# Reshaping a nanobody against a MerR family regulator

The surface this nanobody covers is mostly helical, with a few loop residues mixed in, and it offers a blend of nonpolar and charged side chains. It belongs to a MerR family transcriptional regulator from Actinomycetes.

The target sequence: MDEQSRGVFAISVAAGMASMQVQNLRVYERKGLLEPDRTAGGTRLYSPADVERLRRIGELLDEGLNLAGVAKVLDLEEQVSQLAEGSPSRAVNPRPGPGASRIQPR

The starting nanobody: EVQLVESGGGVVQPGGSLRLSCAASGFTVSTNSMYWYRQAAGIERELIASIFRGGNTFYVDSVKGRFTISRDNSENTMYLQMNSLRAEDTGLYYCAALIRPPGGGPFDYIFYWGQGTLVTVSS

This is the structural model for those sequences.
């Protein structure tokens, strides 16, 4: 019952909430930065978590990165978070892998 | 500790108004996206309105024009103003905050929920 990951927003709504154009969302999906849900008919549905991810992408673009730079920063942030999880001073918290949809429980 | 406490529910006649409050602690409402959901008897919980951390709002069609989501950063509280209430608006109303847990990655957002406040619209 993960409502934060359930697709509820059509692409135009998600784009508006993230202050982006619709075509940018499709580019980010093709680049592997975002993986929205789809209906049985193939229509994209974006979750609350997807919109937060879109806003993070937008923040990095606003800082002057190009899209390749955004991808590298997000990848590095994920790697840093995974290293912190492996530290003896932190509780072990399983994490999704980079560049993939939700990873099944380990 | 993150906590969300809804209040303001009650019994109201059709066409009436109610204002729901969602008092937040353990995080700041201005820097997190927040949501109102409702659950009528026999129906799954449904999204009805949201306010993003940038201030953009969203409403489902069934409440658009009748409900207004807002927040007061000085009181760390989100509100839902409900006007022109109808019988089909009856249900438990939940606020939710979308928060990245401490130590989580850039994509690890989860909902934190309140306990809900009951709204009954009846003749």
């Amino acid at each position: 019952m993960d409502e934060q990951s359930r697709g509820v927003f059509a692409i135009s709504v998600a784009a508006g909430m993230a202050s982006m154009q619709v075509q940018n969302l499709r580019v980010y999906e093709r680049k592997g930065l975002l993986e929205p849900d789809r209906t049985a008919g193939g229509t994209r549905l974006y979750s609350p978590a997807d919109v937060e991810r879109l806003r993070r992408i937008g923040e990095l673009l606003d800082e002057g990165l190009n899209l390749a730079g955004v991808a590298k920063v997000l990848d590095l942030e994920e790697q840093v978070s995974q290293l912190a999880e492996g530290s003896p001073s932190r509780a072990v918290n399983p994490r999704p892998g980079p560049g993939a949809s939700r990873i099944q429980p380990r | 500790e993150v906590q969300l406490v809804e209040s303001g529910g009650g019994v109201v006649q059709p066409g009436g108004s109610l204002r729901l409050s969602c008092a937040a602690s353990g995080f700041t409402v201005s820097t997190n996206s927040m949501y109102w959901y409702r659950q009528a008897a026999g129906i799954e919980r449904e999204l009805i309105a949201s306010i993003f951390r940038g201030g953009n709002t969203f409403y489902v069609d069934s409440v658009k024009g009748r409900f207004t989501i807002s927040r007061d950063n000085s009181e760390n509280t989100m509100y839902l103003q409900m006007n022109s209430l109808r019988a089909e608006d009856t249900g438990l109303y939940y606020c939710a905050a979308l928060i990245r847990p401490p130590g989580g990655g850039p994509f690890d957002y989860i909902f934190y929920w309140g306990q809900g406040t009951l709204v009954t619209v009846s003749s």

Every structure and every effect on binding here comes from a computer prediction, with nothing measured. Residues are numbered sequentially along each chain, not by an antibody scheme. Each mutant makes one replacement in the parent sequence, meaning the best design so far, and is compared with it.

## P106A

Pro106, in the nanobody's CDR3 loop, rests against target Glu77. Would ordering P106A give us a better binder than we have now?

No, the prediction is an equivalent binder, so proline stays. Alanine still meets Glu77, which suggests that this contact doesn't need the ring. Nearby, binder Gly103 loses its backbone hydrogen bond to target Ser81 at no apparent cost.

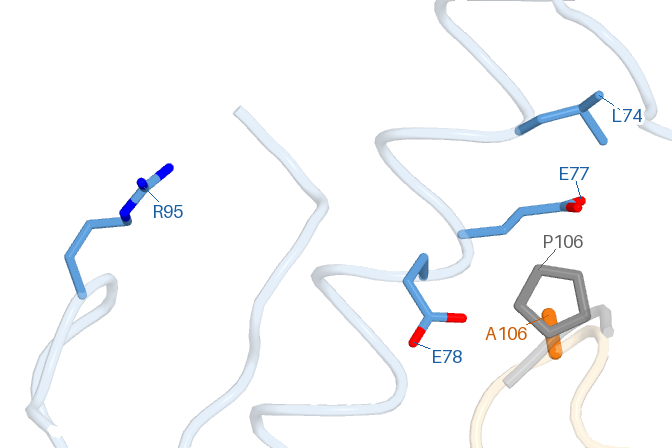
P106A near target Leu74, Glu77 and Glu78, with the old side chain in gray, the new one in orange and target residues in blue. Each close-up shows one of several predicted models, with close polar atoms joined by dashes; the description keeps to bonds found in a majority of the models.

## F52M

Phe52, in CDR2, lies against target Met17, Val51 and Arg55. What is F52M likely to do to binding?

Likely enhance it, according to the prediction, and F52M joins the parent sequence. Methionine keeps only the Met17 contact, while binder Asn56 gains a hydrogen bond to target Ser19. A flexible nonpolar chain may let the loop settle more comfortably than a rigid ring does.

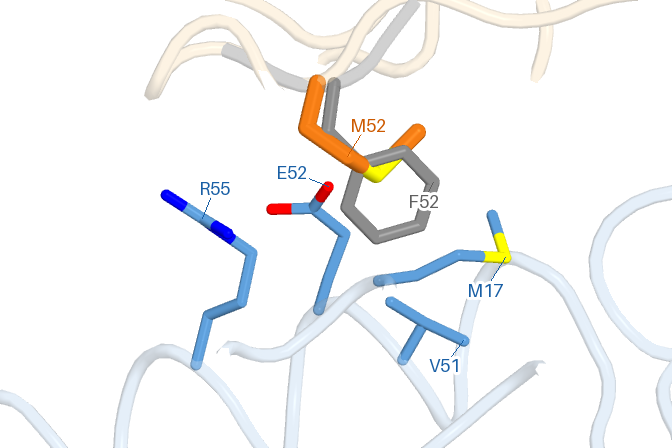
F52M with target Met17, Val51, Glu52 and Arg55.

## F58R

Further along CDR2, Phe58 covers target Phe9, Val13 and Met17. How is binding affected by F58R?

Very negatively in the model, so phenylalanine stays. The mutant can't be placed reliably on the target, leaving no new contacts to read. The likely problem is that three nonpolar partners offer nothing to compensate for burying a charge.

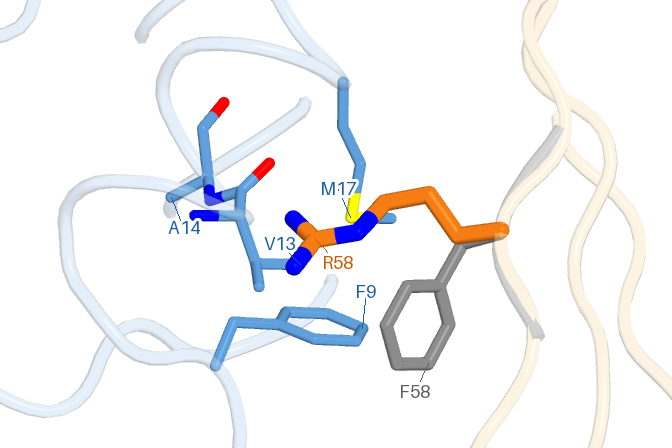
F58R overlaid on the parent's pose, beside target Phe9, Val13, Ala14 and Met17.

## G103Y

Gly103, in CDR3, hydrogen-bonds to target Ser81 through its backbone. Would G103Y give us a better binder?

No, it is expected to be an equivalent one, and we keep glycine. Tyrosine trades the hydrogen bond for contact with target Ala84, and binder Pro106 now reaches target Leu74. These changes may cancel, or may simply matter little.

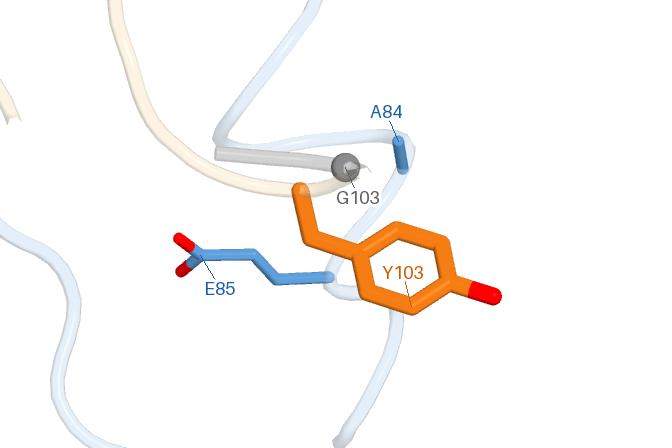
G103Y beside target Ala84 and Glu85.

## S33N

Ser33, in CDR1, makes a hydrogen bond to target Glu52. What is S33N likely to do to binding?

Diminish it, the model predicts, so serine remains. Asparagine also bonds to Glu52, but the nanobody shifts. Binder Arg53 gains a backbone hydrogen bond to target Arg55, while binder Asn56 and Gly103 lose their bonds to target Gly16 and Ser81, respectively. Making room for the larger side chain seems to disturb the fit elsewhere.

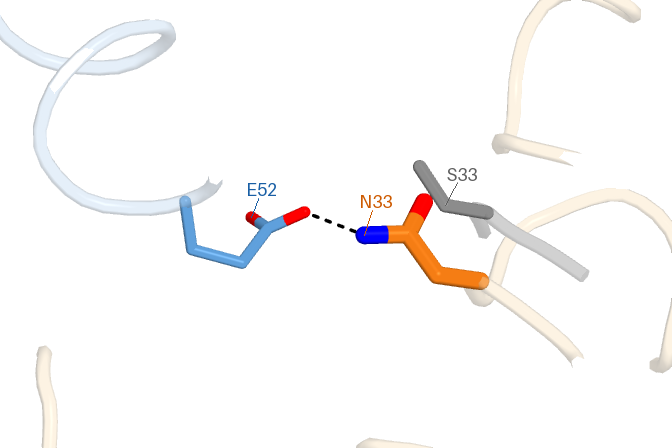
S33N next to target Glu52.

## L98A

Leu98, near the start of CDR3, nestles among target Gln4, Pro48 and Glu52. How does L98A affect binding?

Negatively, by prediction, and the replacement is dropped. Alanine reaches only Pro48, and the nanobody moves. Binder Tyr35 leaves target Pro48 for Phe9 and Met17, binder Phe58 loses Phe9, and binder Asn56 loses its bond to target Gly16. A backbone bond forms from binder Arg53 to target Arg55. Leucine probably acts as a spacer that holds the surrounding contacts in register.

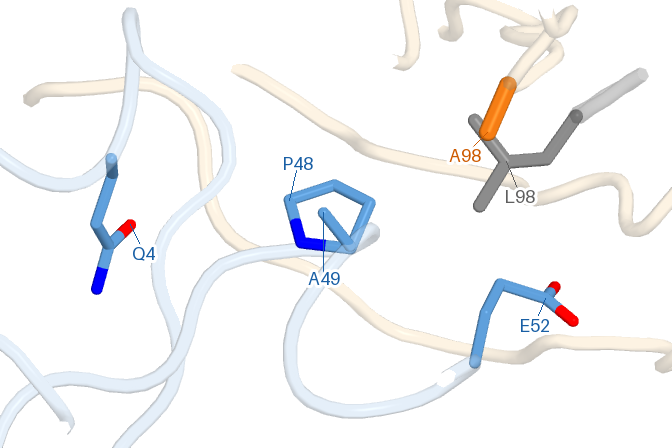
L98A among target Gln4, Pro48, Ala49 and Glu52.

## R53W

The nanobody's Arg53, in CDR2, forms salt bridges with target Glu52 and Glu59, and also sits near the positive charge of target Arg55. Would ordering R53W give us a better binder?

Yes, a better binder is predicted, and the parent sequence now carries both F52M and R53W. Tryptophan lies against target Ala18, Val51, Glu52 and Arg55. Exposed salt bridges often contribute little because water competes for the charges, so broad packing and relief from repulsion plausibly outweigh their loss.

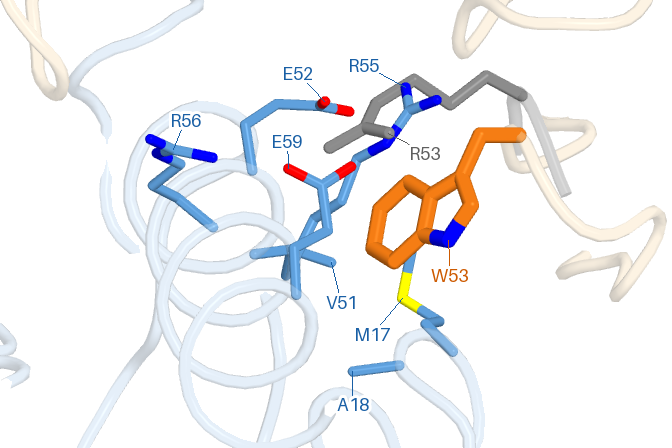
R53W with target residues including Ala18, Val51, Glu52, Arg55 and Glu59.

## G103R

In this new parent, CDR3's Gly103 only grazes target Ser81. What is G103R likely to do to binding?

Likely nothing, says the model, so glycine stays. Arginine just brushes target Ser81 and Glu85, forming no salt bridge. An opposite charge nearby appears to be of little use when the side chain hardly engages it.

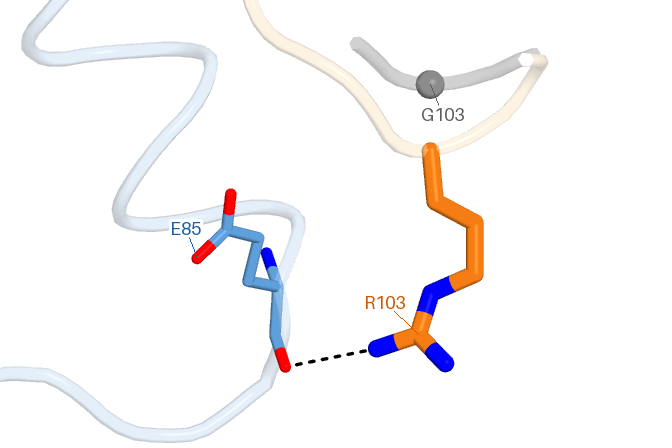
G103R near target Glu85, with the parent overlaid on the mutant's pose.

## I110M

Ile110, late in CDR3, leans on target Gln4. How is binding affected by I110M?

It isn't, really, as far as the prediction goes, and isoleucine is retained. Methionine makes only a glancing contact with Gln4, so close packing from this position is probably a minor contribution.

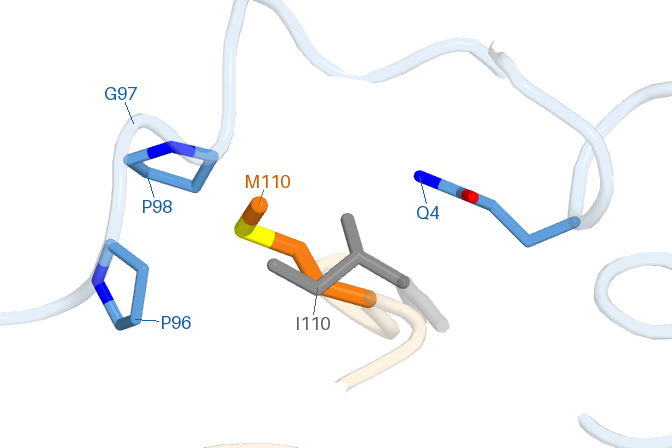
I110M with target Gln4, Pro96, Gly97 and Pro98.

## G105S

The backbone of Gly105, in CDR3, hydrogen-bonds to target Ser81. Would G105S make a better binder than the parent?

No, the two are computed to be equivalent, and the parent stands. Serine both hydrogen-bonds to Ser81 and sits against it. A small polar side chain fits here, but seems mostly to repeat what glycine already does.

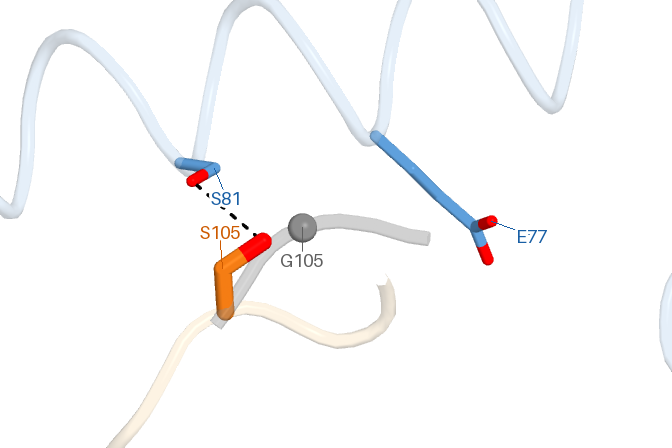
G105S beside target Glu77 and Ser81.

## P106R

CDR3's Pro106 still rests on target Glu77. What should we expect P106R to do to binding?

Likely nothing: the prediction is about level, and proline stays. Arginine forms salt bridges with target Glu59 and Glu77, but also presses against the like-charged target Arg56. The pose shifts, and binder Asn56 loses its bond to the backbone of target Met17. The gains and costs may offset each other.

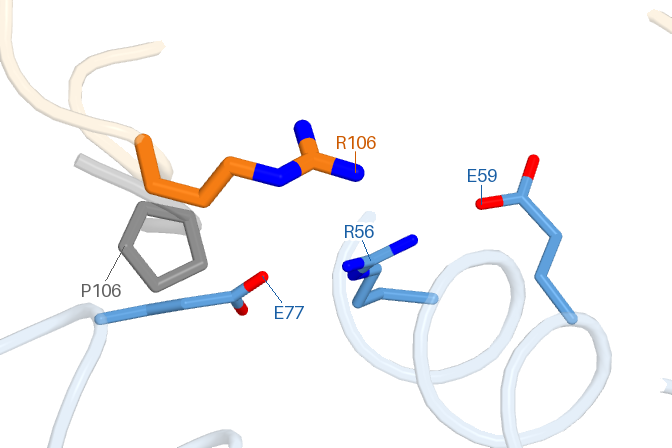
P106R with target Arg56, Glu59 and Glu77, the parent overlaid on the mutant's pose.

## T31E

Thr31, in CDR1, uses its backbone to hydrogen-bond to target Arg55. How does binding respond to T31E?

Hardly at all in the model, so we keep threonine. The nanobody shifts, yet the same bond persists, and glutamate makes no salt bridge with Arg55. A contact made by the backbone is presumably indifferent to this change of side chain.

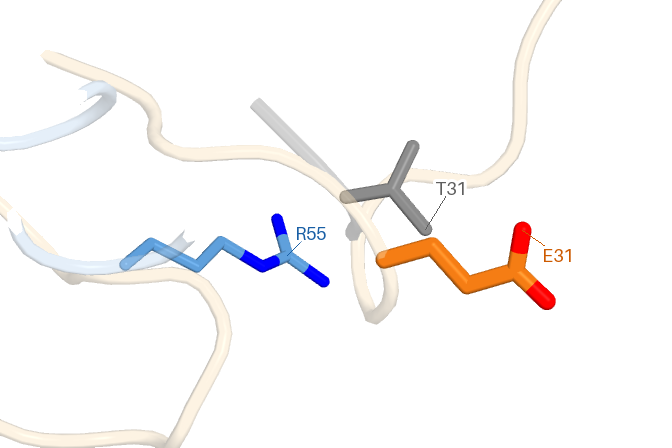
T31E next to target Arg55.

## L98V

Back in CDR3, Leu98 touches target Gln4, Pro48 and Glu52. Would ordering L98V give us a better binder?

No, a far worse one is predicted, and leucine stays. Valine keeps Glu52 but loses Gln4 and Pro48. In the altered pose, binder Phe111 comes away from target Glu3 and Pro48, and binder Asn56 loses its bond to target Met17. Binder Val98 and Tyr109 pick up Ile103 in the target's tail, and binder Arg45 meets Glu3.

Both shorter side chains upset the pose, which suggests that leucine's reach matters. The contacts don't clearly explain why valine fares so much worse than its size would suggest.

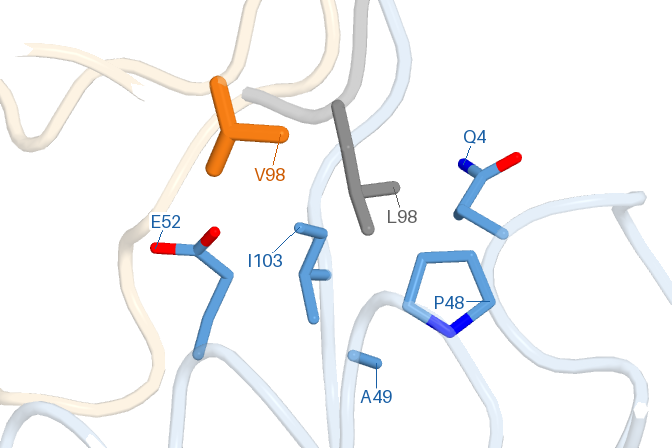
L98V with target Gln4, Pro48, Ala49, Glu52 and Ile103.

## S33R

CDR1's Ser33 offers its hydroxyl to target Glu52. What is S33R likely to do to binding?

Diminish it sharply, by prediction, so serine is kept. No trustworthy pose emerges. Arginine could in principle pair with glutamate, but together with S33N, this result suggests there is too little room for a larger residue.

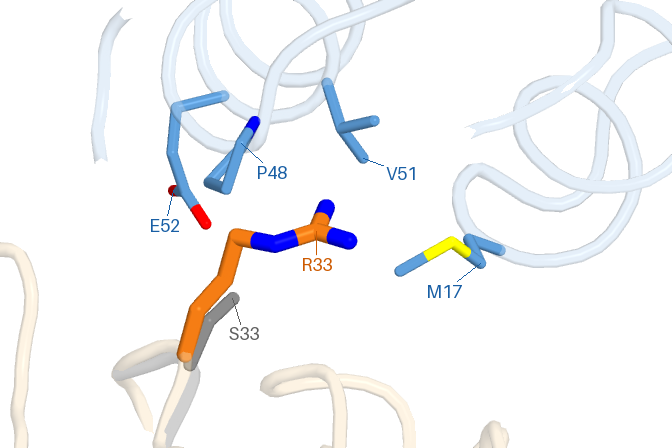
S33R overlaid on the parent's pose, among target Met17, Pro48, Val51 and Glu52.

## F107R

Phe107, in CDR3, lies against the target's Arg53 and Leu74. How is binding affected by F107R?

Predicted binding scarcely changes, and the parent stands. The new arginine gives up Leu74 and forms a salt bridge with target Glu78, while staying against the positively charged target Arg53. The attraction may just balance the repulsion and lost packing.

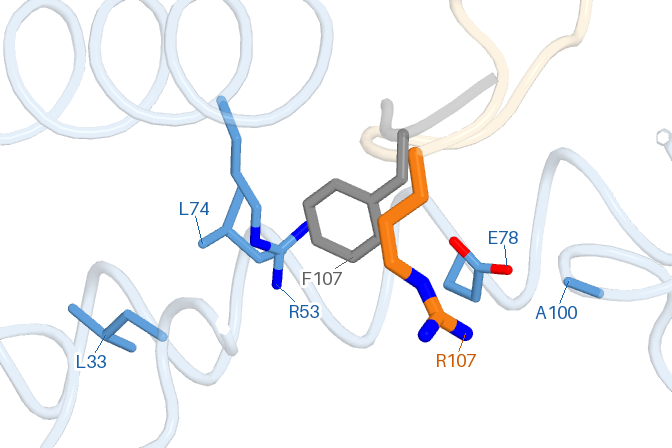
F107R with target residues including Arg53, Leu74 and Glu78.

## F107Y

F107Y adds a hydroxyl to that same CDR3 ring, which contacts target Arg53 and Leu74. Would it give us a better binder?

No, the model sees an equivalent binder, so phenylalanine remains. Tyrosine holds on to target Arg53 but not Leu74. Since both mutants here lose Leu74 without a clear penalty, that contact looks dispensable.

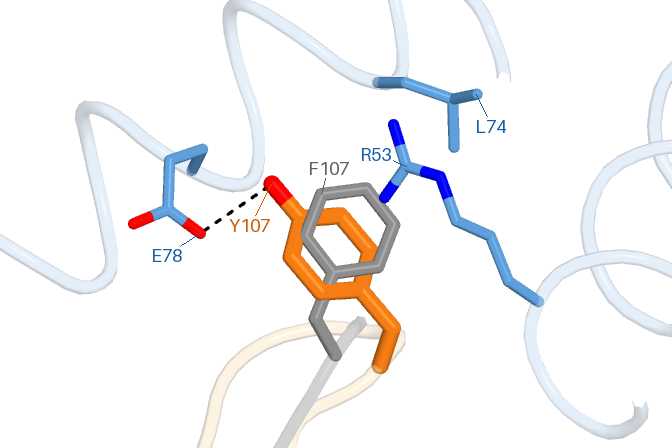
F107Y near target Arg53, Leu74 and Glu78, with the parent overlaid on the mutant's pose.

## Y109T

Tyr109, in CDR3, sits against target Glu52. What is Y109T likely to do to binding?

Likely nothing, going by the prediction, and tyrosine stays. Threonine still reaches Glu52, although the pose shifts and binder Phe107 loses target Leu74. The aromatic ring appears unnecessary for this contact.

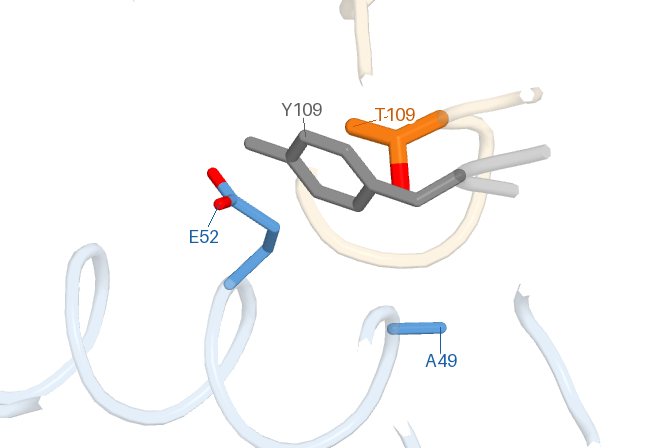
Y109T beside target Ala49 and Glu52.

## The design with F52M and R53W

The best design carries two CDR2 replacements, F52M and R53W. It is predicted to bind far better than the starting nanobody, and its interface is modelled with confidence.

Its sequence: EVQLVESGGGVVQPGGSLRLSCAASGFTVSTNSMYWYRQAAGIERELIASIMWGGNTFYVDSVKGRFTISRDNSENTMYLQMNSLRAEDTGLYYCAALIRPPGGGPFDYIFYWGQGTLVTVSS

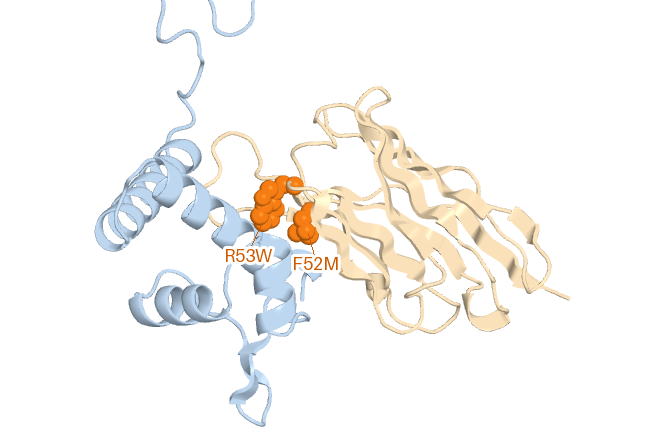
The whole complex, with the target in pale blue, the nanobody in pale orange and the F52M and R53W side chains as orange spheres.

## What this target wants from a binder

The predictions favor nonpolar packing from CDR2: flexible Met52 against target Met17, broad Trp53 against target Ala18, Val51, Glu52 and Arg55, and aromatic Phe58 over target Phe9, Val13 and Met17. They also favor a close match in size at two other binder positions, with small, polar Ser33 bonding to target Glu52 and Leu98 spanning target Gln4, Pro48 and Glu52.

They argue against arginine at binder position 58, larger residues at 33 and shorter ones at 98. Binder positions 31, 103, 105, 106, 107, 109 and 110 tolerate the replacements tried but gain nothing, even where new salt bridges form. On this surface, the predictions reward a well-fitted shape more than added charge.